Target, a CopY family transcriptional regulator from Eubacteriales: MRTRLSQTEHEIMEFFWDAQKEYDFKELMQHFNEDGGKEWKKQTLNTFLSRLLDKGLLKRRMEGRKAYYRYRLDRKQYEQEKAKEVLENGYDGKISHFIAALTGNDSISDADEQELMEYIQKM

Starting antibody Fv: VH: QVQLQQSGPRLVRPSQTLSLTCAISGDSISNVLHEWSWIRQSPSRGLEWLGRTEAGDSGDNDYAVSVKSRITVNPDTSRNQFTLQLNSVTPEDTALYYCARTGIGLSRRAFSYWGQGTLVTVSS VL: QSALTQPASVSGSPGQSITISCTGTSSNIGGFESVTWYQQHPDKAPKVLLYYVSERPSGVSSRFSGSKSGNTASLTISGLQAEDQADYHCSSLDDNLGWVFGGGTKLTVL

This is the structural model for those sequences.
Amino acid sequence: MRTRLSQTEHEIMEFFWDAQKEYDFKELMQHFNEDGGKEWKKQTLNTFLSRLLDKGLLKRRMEGRKAYYRYRLDRKQYEQEKAKEVLENGYDGKISHFIAALTGNDSISDADEQELMEYIQKM
Amino acid sequence: QVQLQQSGPRLVRPSQTLSLTCAISGDSISNVLHEWSWIRQSPSRGLEWLGRTEAGDSGDNDYAVSVKSRITVNPDTSRNQFTLQLNSVTPEDTALYYCARTGIGLSRRAFSYWGQGTLVTVSS
Amino acid sequence: QSALTQPASVSGSPGQSITISCTGTSSNIGGFESVTWYQQHPDKAPKVLLYYVSERPSGVSSRFSGSKSGNTASLTISGLQAEDQADYHCSSLDDNLGWVFGGGTKLTVL
């Protein structure tokens, strides 16, 4: 639902997270079509941008009739909230339940266990 | 558990600046998933979104067009609050003022938390 | 003057269903899923009834339902009760105006 990005929406967000802070519509069309091999019409890109604005992941400003887009939530912030959502939706918000699912109820490696313990101790 | 507590004057003279404060408990003004706004309500105009805390540049969508030239909405991280300043008020600015929180990204995009409201009268 | 158009008032009898409309443009309701309905009782702040057009927060009765078609969103209240007498507001994200609201609808339960 609103908490998930489609694969295409995620590609667009990765572009914004990797690149300059702000882009106009023509620059985005050039990047995805000419540089990226998509064959999108303007309406197609507009639809994706509108969905990302709707989700609050992009922000738009106008300069005259020209729209400029930038991210509102950086990659670190987004990924952190996505990780929290995975725990809440499938594992009752518990890291132990998540670990059990990953390992199939087998033990984690000694190295992974050590790293986790060191991280917890820093907290 | 989240509570928004408003404060500020209830009477402001025309041409002066209307200033209101919204103090936040149970949440942080710095929470990256939350967006903080001012909304006012009058019999003639109903509910009217005024603006939100600035995101670091002057985006066209941070403030309502009707007040954009007169409004500033500022966060105050040290006091966990945000403020409304509306300059050059007229009697048309008489309204019940609310602060409110909505979400972005993975948080719900609806105004789920509102302050108690402050009725501000602009009159001589 | 409101960016979204709602009827000024509607009425119904207990047990009946009523629908409140909210008409905007392709720049708001037609283009965004961030469409919200609020209920407001006298002297109270608005409360979310539905968000994302049709989703109910925890604690909101299933008697409240929502939809949209083109540029018009609709709130339907089934099994009307005396407690439903209130003002109802719609809102939407807008391409150019940030957030926009309807003028509000006063529901009277007869």
């Amino acid at each position: 639902m609103r908490t998930r990005l489609s694969q295409t929406e995620h590609e667009i967000m990765e572009f914004f997270w990797d690149a300059q802070k702000e882009y106009d519509f023509k620059e985005l069309m050039q990047h995805f079509n000419e540089d990226g091999g998509k064959e999108w019409k303007k309406q197609t890109l507009n639809t994706f941008l509108s969905r990302l604005l709707d989700k609050g992941l992009l922000k738009r400003r106008m300069e005259g009739r020209k729209a400029y887009y930038r991210y509102r939530l950086d990659r670190k912030q987004y990924e952190q909230e996505k990780a929290k959502e995975v725990l809440e939706n499938g594992y009752d918000g518990k890291i132990s339940h998540f670990i059990a699912a990953l390992t199939g109820n087998d033990s984690i490696s000694d190295a992974d266990e050590q790293e986790l313990m060191e991280y917890i101790q820093k907290m | 558990q989240v509570q928004l507590q408003q404060s500020g004057p209830r009477l402001v003279r025309p041409s002066q600046t209307l200033s209101l404060t919204c103090a936040i408990s149970g949440d942080s003004i710095s929470n990256v998933l939350h967006e903080w706004s001012w909304i006012r309500q009058s019999p003639s105009r109903g509910l009217e979104w005024l603006g939100r805390t600035e995101a670091g540049d002057s985006g066209d969508n941070d403030y309502a067009v009707s007040v954009k030239s007169r409004i500033t909405v500022n966060p105050d991280t040290s006091r966990n609050q945000f403020t409304l300043q509306l300059n050059s008020v007229t009697p048309e600015d008489t309204a019940l003022y609310y602060c409110a929180r909505t979400g972005i990204g993975l948080s719900r995009r609806a105004f789920s938390y509102w302050g108690q409201g402050t009725l501000v009268t602009v009159s001589s | 003057q409101s960016a979204l158009t709602q009827p000024a008032s509607v009425s119904g009898s207990p047990g009946q269903s009523i629908t409140i409309s909210c008409t905007g443009t392709s720049s708001n309701i037609g283009g965004f899923e961030s469409v919200t309905w609020y209920q407001q009782h006298p002297d109270k702040a608005p409360k979310v009834l539905l968000y994302y057009v049709s989703e109910r927060p925890s604690g909101v009765s299933s008697r409240f339902s929502g939809s949209k078609s083109g540029n018009t969103a609709s709130l339907t209240i089934s099994g009307l009760q005396a407690e439903d007498q209130a003002d109802y507001h719609c809102s939407s994200l807008d391409d150019n105006l940030g957030w926009v609201f309807g003028g509000g609808t006063k529901l009277t339960v007869l």

Binder residues are prefixed HC (heavy chain) or LC (light chain), and unprefixed residues belong to the target. Numbering is sequential along each chain and follows no antibody scheme. No experiment underlies the structures or binding outcomes; all are predictions.

The site comprised the helix bearing Leu53, Asp54 and Lys55, the following Gly56, a strand carrying Lys59 and Arg60, loop residues Arg72 and Leu73, a helix including Gln77 and Glu81, and Arg2 and Thr3 near the N terminus. In the starting model, CDR-L1 gathered around Asp54, CDR-L3 met Arg60, CDR-H1 covered Arg72 and Leu73, and CDR-H3 reached both helices. Each mutant was made from, and compared with, the best design so far, termed the incumbent.

Once LC E33D/S34F was made, the binder was predicted to grip the target far more loosely than the incumbent did. LC Ser34 had hydrogen-bonded to both the side chain and backbone of Asp54, which the LC Glu33 backbone also engaged. The mutant could not be placed reliably, but phenylalanine lacks a hydroxyl and may have crowded this polar cluster.

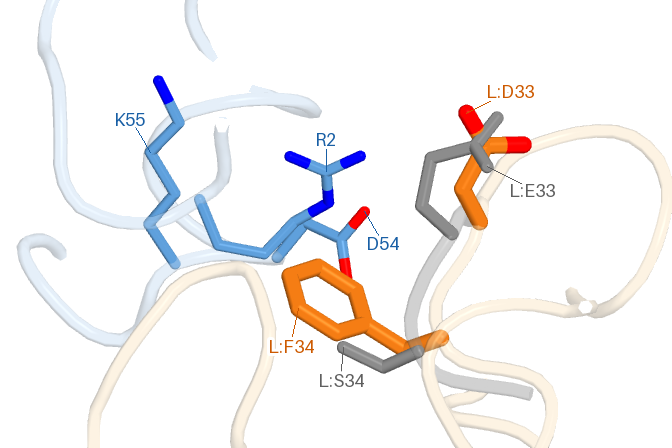
LC E33D/S34F near Arg2, Asp54 and Lys55, with old side chains in gray, new ones in orange and target residues in blue. These views use one predicted model apiece and draw its polar contacts as dashes; a bond that most other predictions lack is treated as absent in the text.

The modelled grip of HC E35D/A55P was much looser than before, and its pose was uncertain. HC Glu35 had formed a salt bridge with Arg72, whereas HC Ala55 in CDR-H2 had no persistent contact. The shorter aspartate may have fallen short of Arg72, although its effect was not separated from the proline's.

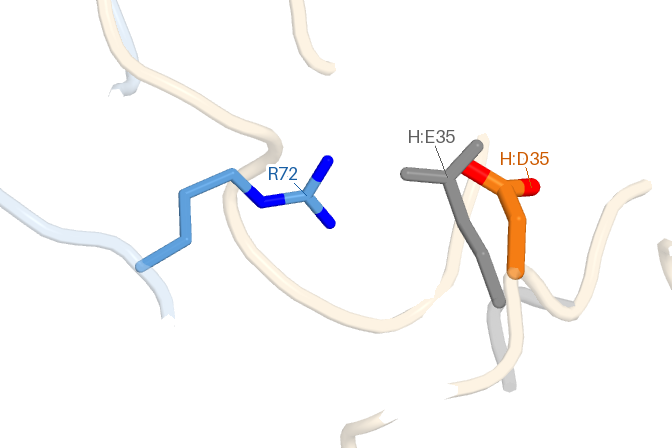
HC E35D beside Arg72.

Far weaker binding was computed for HC E35V/I104T/R109T with LC D95W, and no dependable complex emerged. The mutations removed the acid paired with Arg72 and altered two CDR-H3 residues: HC Ile104, which had rested against Gly56 and Arg72, and HC Arg109, which had hydrogen-bonded to the backbone of Leu53 and Asp54. LC Asp95, whose backbone had bonded to Arg60, became much bulkier. Any of these could have contributed.

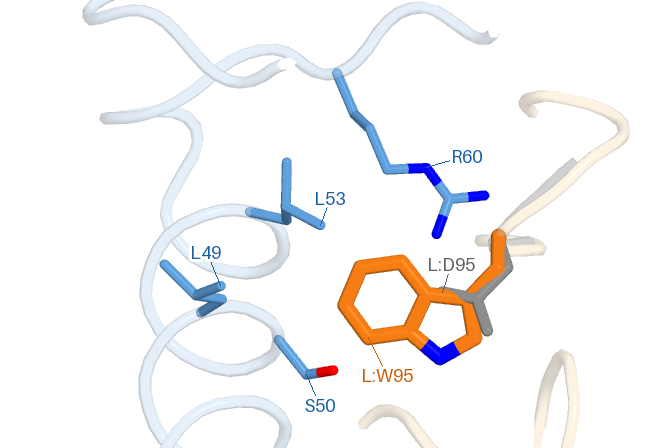
LC D95W near Leu49, Ser50, Leu53 and Arg60.

The predicted effect of HC I104Y with LC Y52E/D95N on binding was strongly detrimental. A large ring replaced the isoleucine beside Gly56, CDR-L2 lost the tyrosine lying against Arg2, and a negative charge disappeared near Arg60. Crowding and lost packing were plausible causes, but there was no reliable pose to inspect.

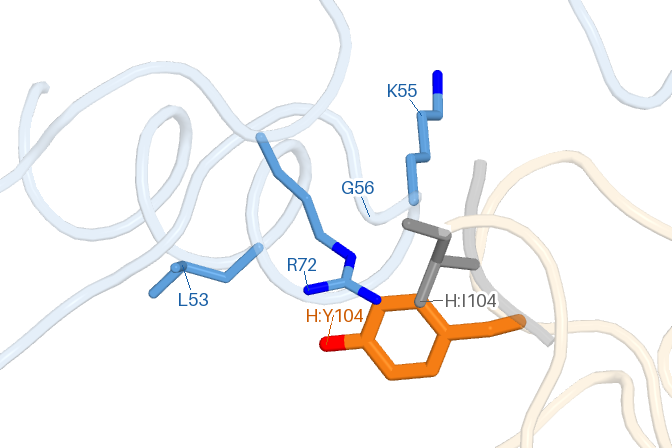
HC I104Y near Leu53, Lys55, Gly56 and Arg72.

With HC L33Y/I104L/L106N and LC Y52W in place, the binder was expected to hold far more loosely, and its placement was unresolved. All four original residues had packed against the target, with HC Leu106 nestled among Thr3, Tyr78, Glu81 and Lys82. Polar asparagine probably suited their hydrocarbon portions poorly, though the other mutations could also have mattered.

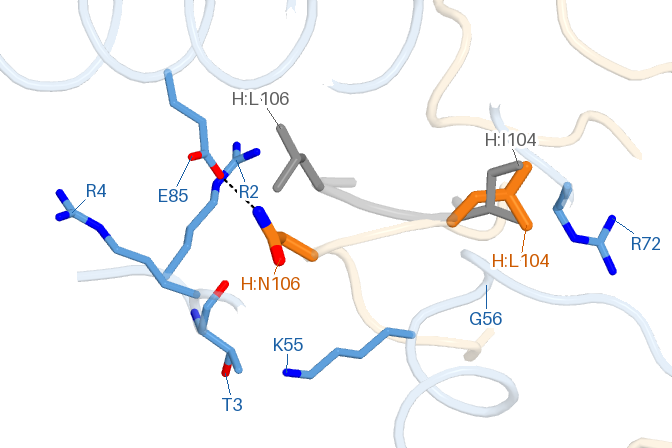
HC I104L/L106N near Thr3, Gly56, Arg72 and Glu85.

The grip of HC A55P/R108E/R109L was modelled as much looser, with no trustworthy pose. Of the replaced residues, only HC Arg109 had touched the target consistently, lying against Lys55 and bonding to the backbone of Leu53 and Asp54. Leucine's side chain cannot donate hydrogen bonds, a loss that may have outweighed any relief of repulsion from nearby Arg72.

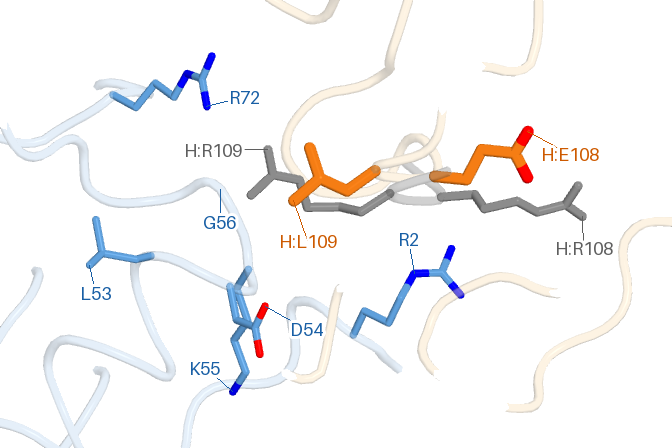
HC R108E/R109L near Arg2, Leu53, Asp54, Lys55 and Arg72.

Computation gave far weaker binding for HC L33R/D60A/R109Y and left the complex undefined. HC Leu33 had packed against Leu73 and Glu81, while HC Asp60 had only grazed Arg60, Arg61 and Met62. A charge beside hydrophobic Leu73 may have been costly, and tyrosine was unlikely to reproduce the hydrogen bonds of HC Arg109.

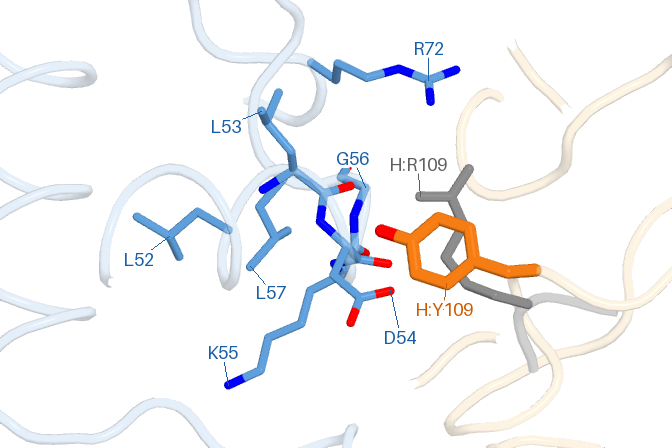
HC R109Y near Leu53, Asp54, Lys55 and Arg72.

The effect of HC A55P/G56Y with LC S34E on predicted binding was severely detrimental. Neither CDR-H2 residue had made a lasting contact, whereas LC Ser34 had held Asp54. No pose was established, but glutamate might have repelled that aspartate, and the heavy-chain mutations might have reshaped their loop.

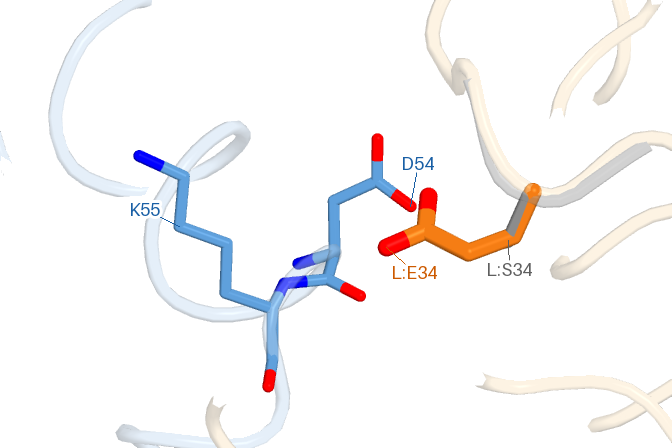
LC S34E beside Asp54 and Lys55.

Once HC L33Y/A55P/R108E and LC F32Y were made, the binder was predicted to grip more tightly, and this mutant became the incumbent. HC Tyr33 kept the leucine's packing on Leu73 and Glu81, and also lay against Gln77 and hydrogen-bonded to its backbone. LC Tyr32 covered Asp54 as phenylalanine had, while HC Pro55 and HC Glu108 made no stable contact. Elsewhere, HC Leu106 reached Glu85 and HC Ser107 bonded to Glu81, although HC Arg109 lost its bond to Leu53. The ring and hydroxyl of HC Tyr33 offered a plausible explanation, but that mutation was not tested alone.

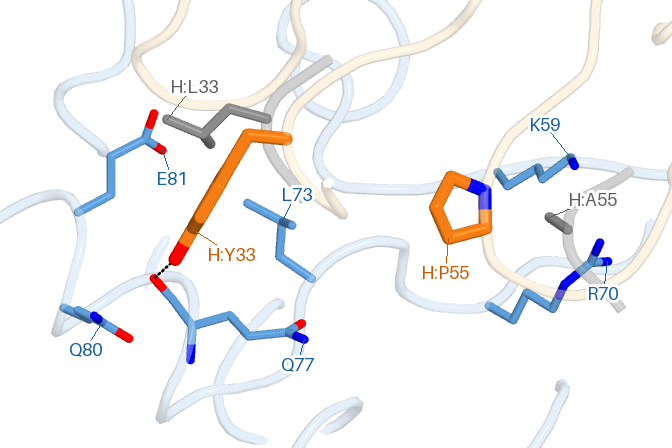
HC L33Y/A55P with Lys59, Leu73, Gln77 and Glu81.

The modelled grip of HC I104V with LC G31Q/Y32F was tighter than before, and all three mutations were carried forward. LC Gln31 hydrogen-bonded to Ser50, where glycine had offered no steady contact. HC Val104 stayed against Gly56 and Arg72 but gave up the incumbent's contact with Leu73, and the restored LC Phe32 still covered Asp54. HC Arg109 regained its bond to Leu53, while HC Asp62 lost a salt bridge with Lys59. Either the added polar reach or the smaller side chain beside Gly56 might have helped.

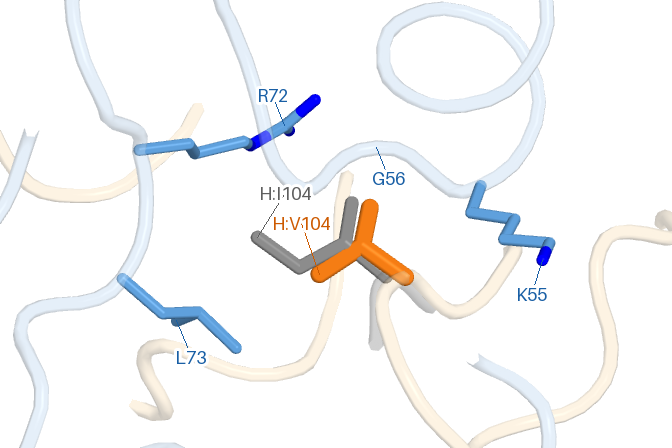
HC I104V near Lys55, Gly56, Arg72 and Leu73.

Much weaker binding was computed for HC Y33L/V104I/R109L with LC E33D, without a credible pose. The side chains that had bonded to the backbone of Gln77, Leu53 and Asp54 were gone. Because HC Leu33 and HC Ile104 had been compatible with the starting complex, suspicion fell more on HC R109L or on LC E33D, which might have disturbed the loop at Asp54.

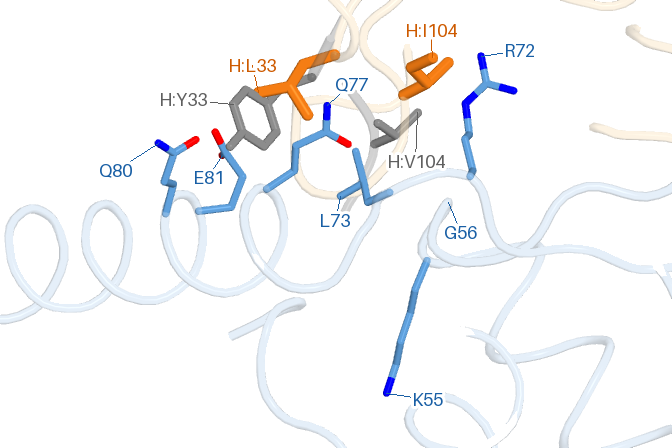
HC Y33L/V104I near Gly56, Arg72, Leu73, Gln77 and Glu81.

The predicted effect of HC V104I with LC S34Y on binding was highly detrimental, and the binder could not be positioned with confidence. Isoleucine had fitted against Gly56 and Arg72 in earlier incumbents, making LC S34Y the likelier cause. Tyrosine retains a hydroxyl, but presumably carried it too far out to replace serine at Asp54.

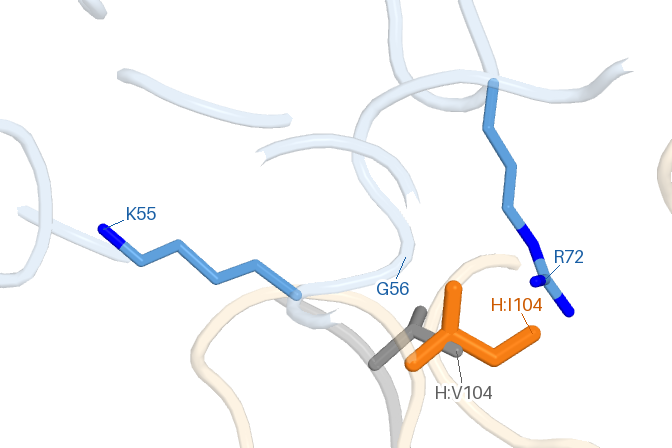
HC V104I near Lys55, Gly56 and Arg72.

After HC V104D and LC F32Y/D95E/N96W were introduced, the binder was expected to hold far more loosely than the incumbent. It adopted a different pose, in which LC Tyr32 still met Asp54 but HC Asp104 had left Gly56 and Arg72. The hydrogen bond and salt bridge from LC Asp95 to Arg60 vanished, as did the glancing contact of LC Asn96. Burying a carboxylate in place of valine may have been unfavorable despite nearby Arg72, and the enlarged CDR-L3 side chains may have fitted poorly.

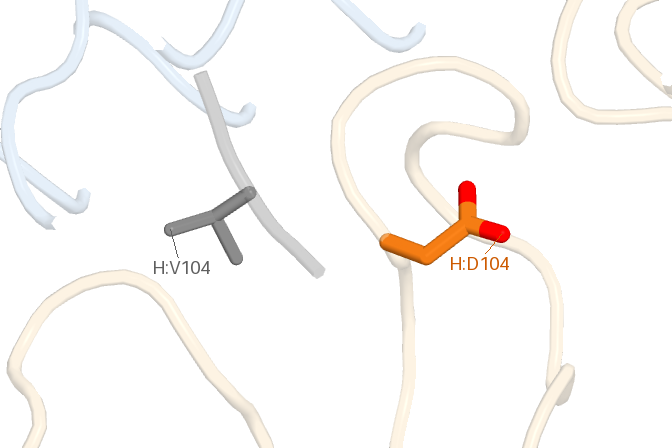
HC V104D in close-up, with no target residue drawn.

The computed grip of HC D60V/V104Y with LC Q31L/S34H was much looser than before, and no convincing complex resulted. In the incumbent, HC Asp60 had leaned on Arg61 and bonded to the Met62 backbone, while LC Gln31 had bonded to Ser50. Both became nonpolar, and rings replaced the small side chains facing Gly56 and Asp54. Lost hydrogen bonds and crowding could not be distinguished as causes.

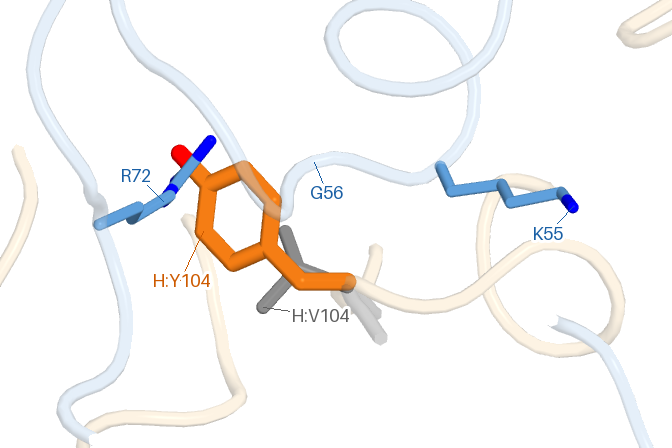
HC V104Y near Lys55, Gly56 and Arg72.

Calculation indicated far weaker binding for HC E54N/S107T with LC Q31Y/L93N. HC Glu54 had formed salt bridges with Lys59 and Arg72, whereas asparagine merely brushed Arg72. HC Thr107 lost the serine's hydrogen bonds to Glu81. LC Tyr31 packed against Asn46 and Ser50 but moved its hydrogen bond to Asn46, and LC position 93 remained peripheral. HC Asp57 traded a backbone hydrogen bond to Lys59 for a salt bridge, while HC Arg109 and LC Ser34 lost bonds to the backbone of Leu53 and Asp54, respectively. This broad erosion of polar contacts probably outweighed the gains.

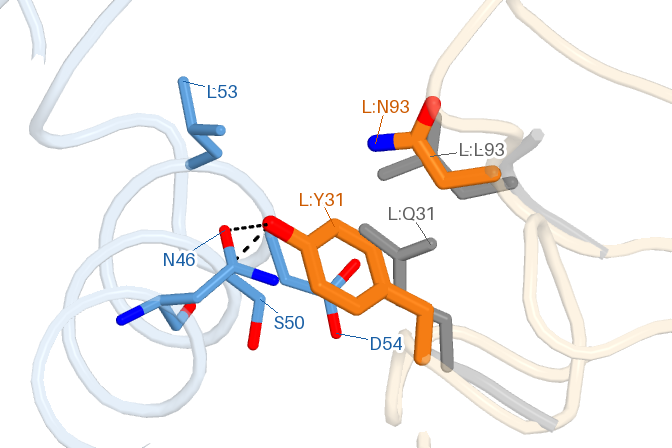
LC Q31Y/L93N near Asn46, Ser50, Leu53 and Asp54.

The effect of HC D60S/E108R on predicted binding was favorable, and the mutant became the incumbent. HC Ser60 only skimmed Arg61 and Met62, giving up the aspartate's packing and hydrogen bond, and HC position 108 had no consistent contact with either side chain. The contacts did not explain the improvement.

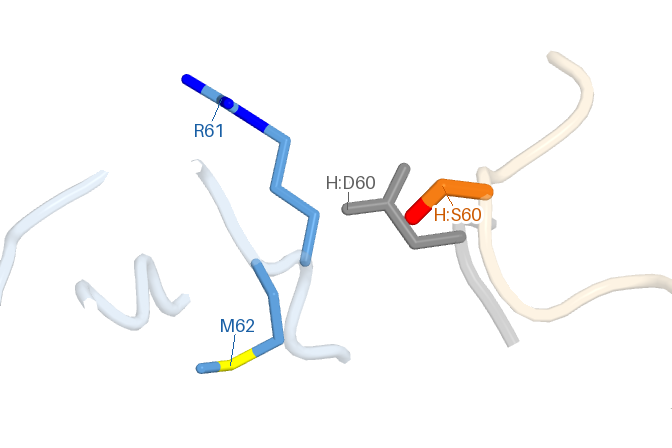
HC D60S beside Arg61 and Met62.

This mutant was the best overall, with a confidently modelled interface and far better predicted binding than the starting Fv. Its net mutations were HC L33Y/A55P/D60S/I104V and LC G31Q.

Final Fv: VH: QVQLQQSGPRLVRPSQTLSLTCAISGDSISNVYHEWSWIRQSPSRGLEWLGRTEPGDSGSNDYAVSVKSRITVNPDTSRNQFTLQLNSVTPEDTALYYCARTGVGLSRRAFSYWGQGTLVTVSS VL: QSALTQPASVSGSPGQSITISCTGTSSNIGQFESVTWYQQHPDKAPKVLLYYVSERPSGVSSRFSGSKSGNTASLTISGLQAEDQADYHCSSLDDNLGWVFGGGTKLTVL

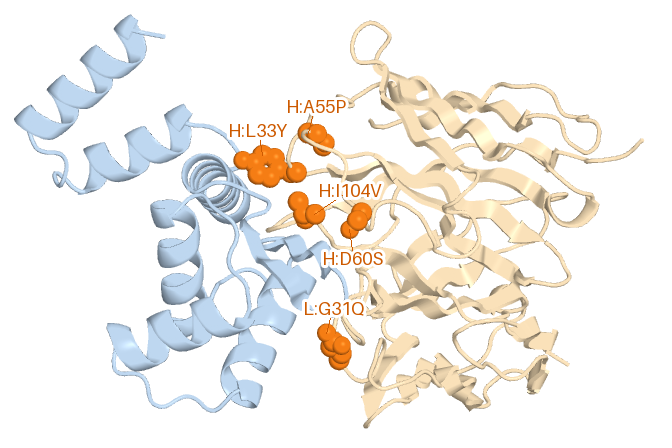
The final complex, with the target in pale blue, the binder in pale orange and side chains differing from the start as orange spheres.

Taken together, the predictions favored a close polar fit around Asp54. Small LC Ser34 and the LC Glu33 backbone supplied hydrogen bonds, an aromatic ring at LC position 32 supplied packing, and HC Arg109 and HC Gly105 engaged the backbone from Leu53 to Lys55. Acids at HC Glu35, HC Glu54 and LC Asp95 matched the basic patch of Lys59, Arg60 and Arg72. The preferred packing came from a compact aliphatic residue at HC position 104 and from HC Leu106 against the Glu81 helix, with HC Ser107 hydrogen-bonding alongside. The better designs also reached Gln77 through HC Tyr33 and Ser50 through LC Gln31.

The predictions disfavored mutants with bulky or acidic residues at LC position 34, aromatic or polar residues at HC position 104, replacements of HC Leu106 or HC Arg109, or changes to the three acids facing the basic patch. Because every mutant combined several mutations, these preferences for individual positions remained inferences.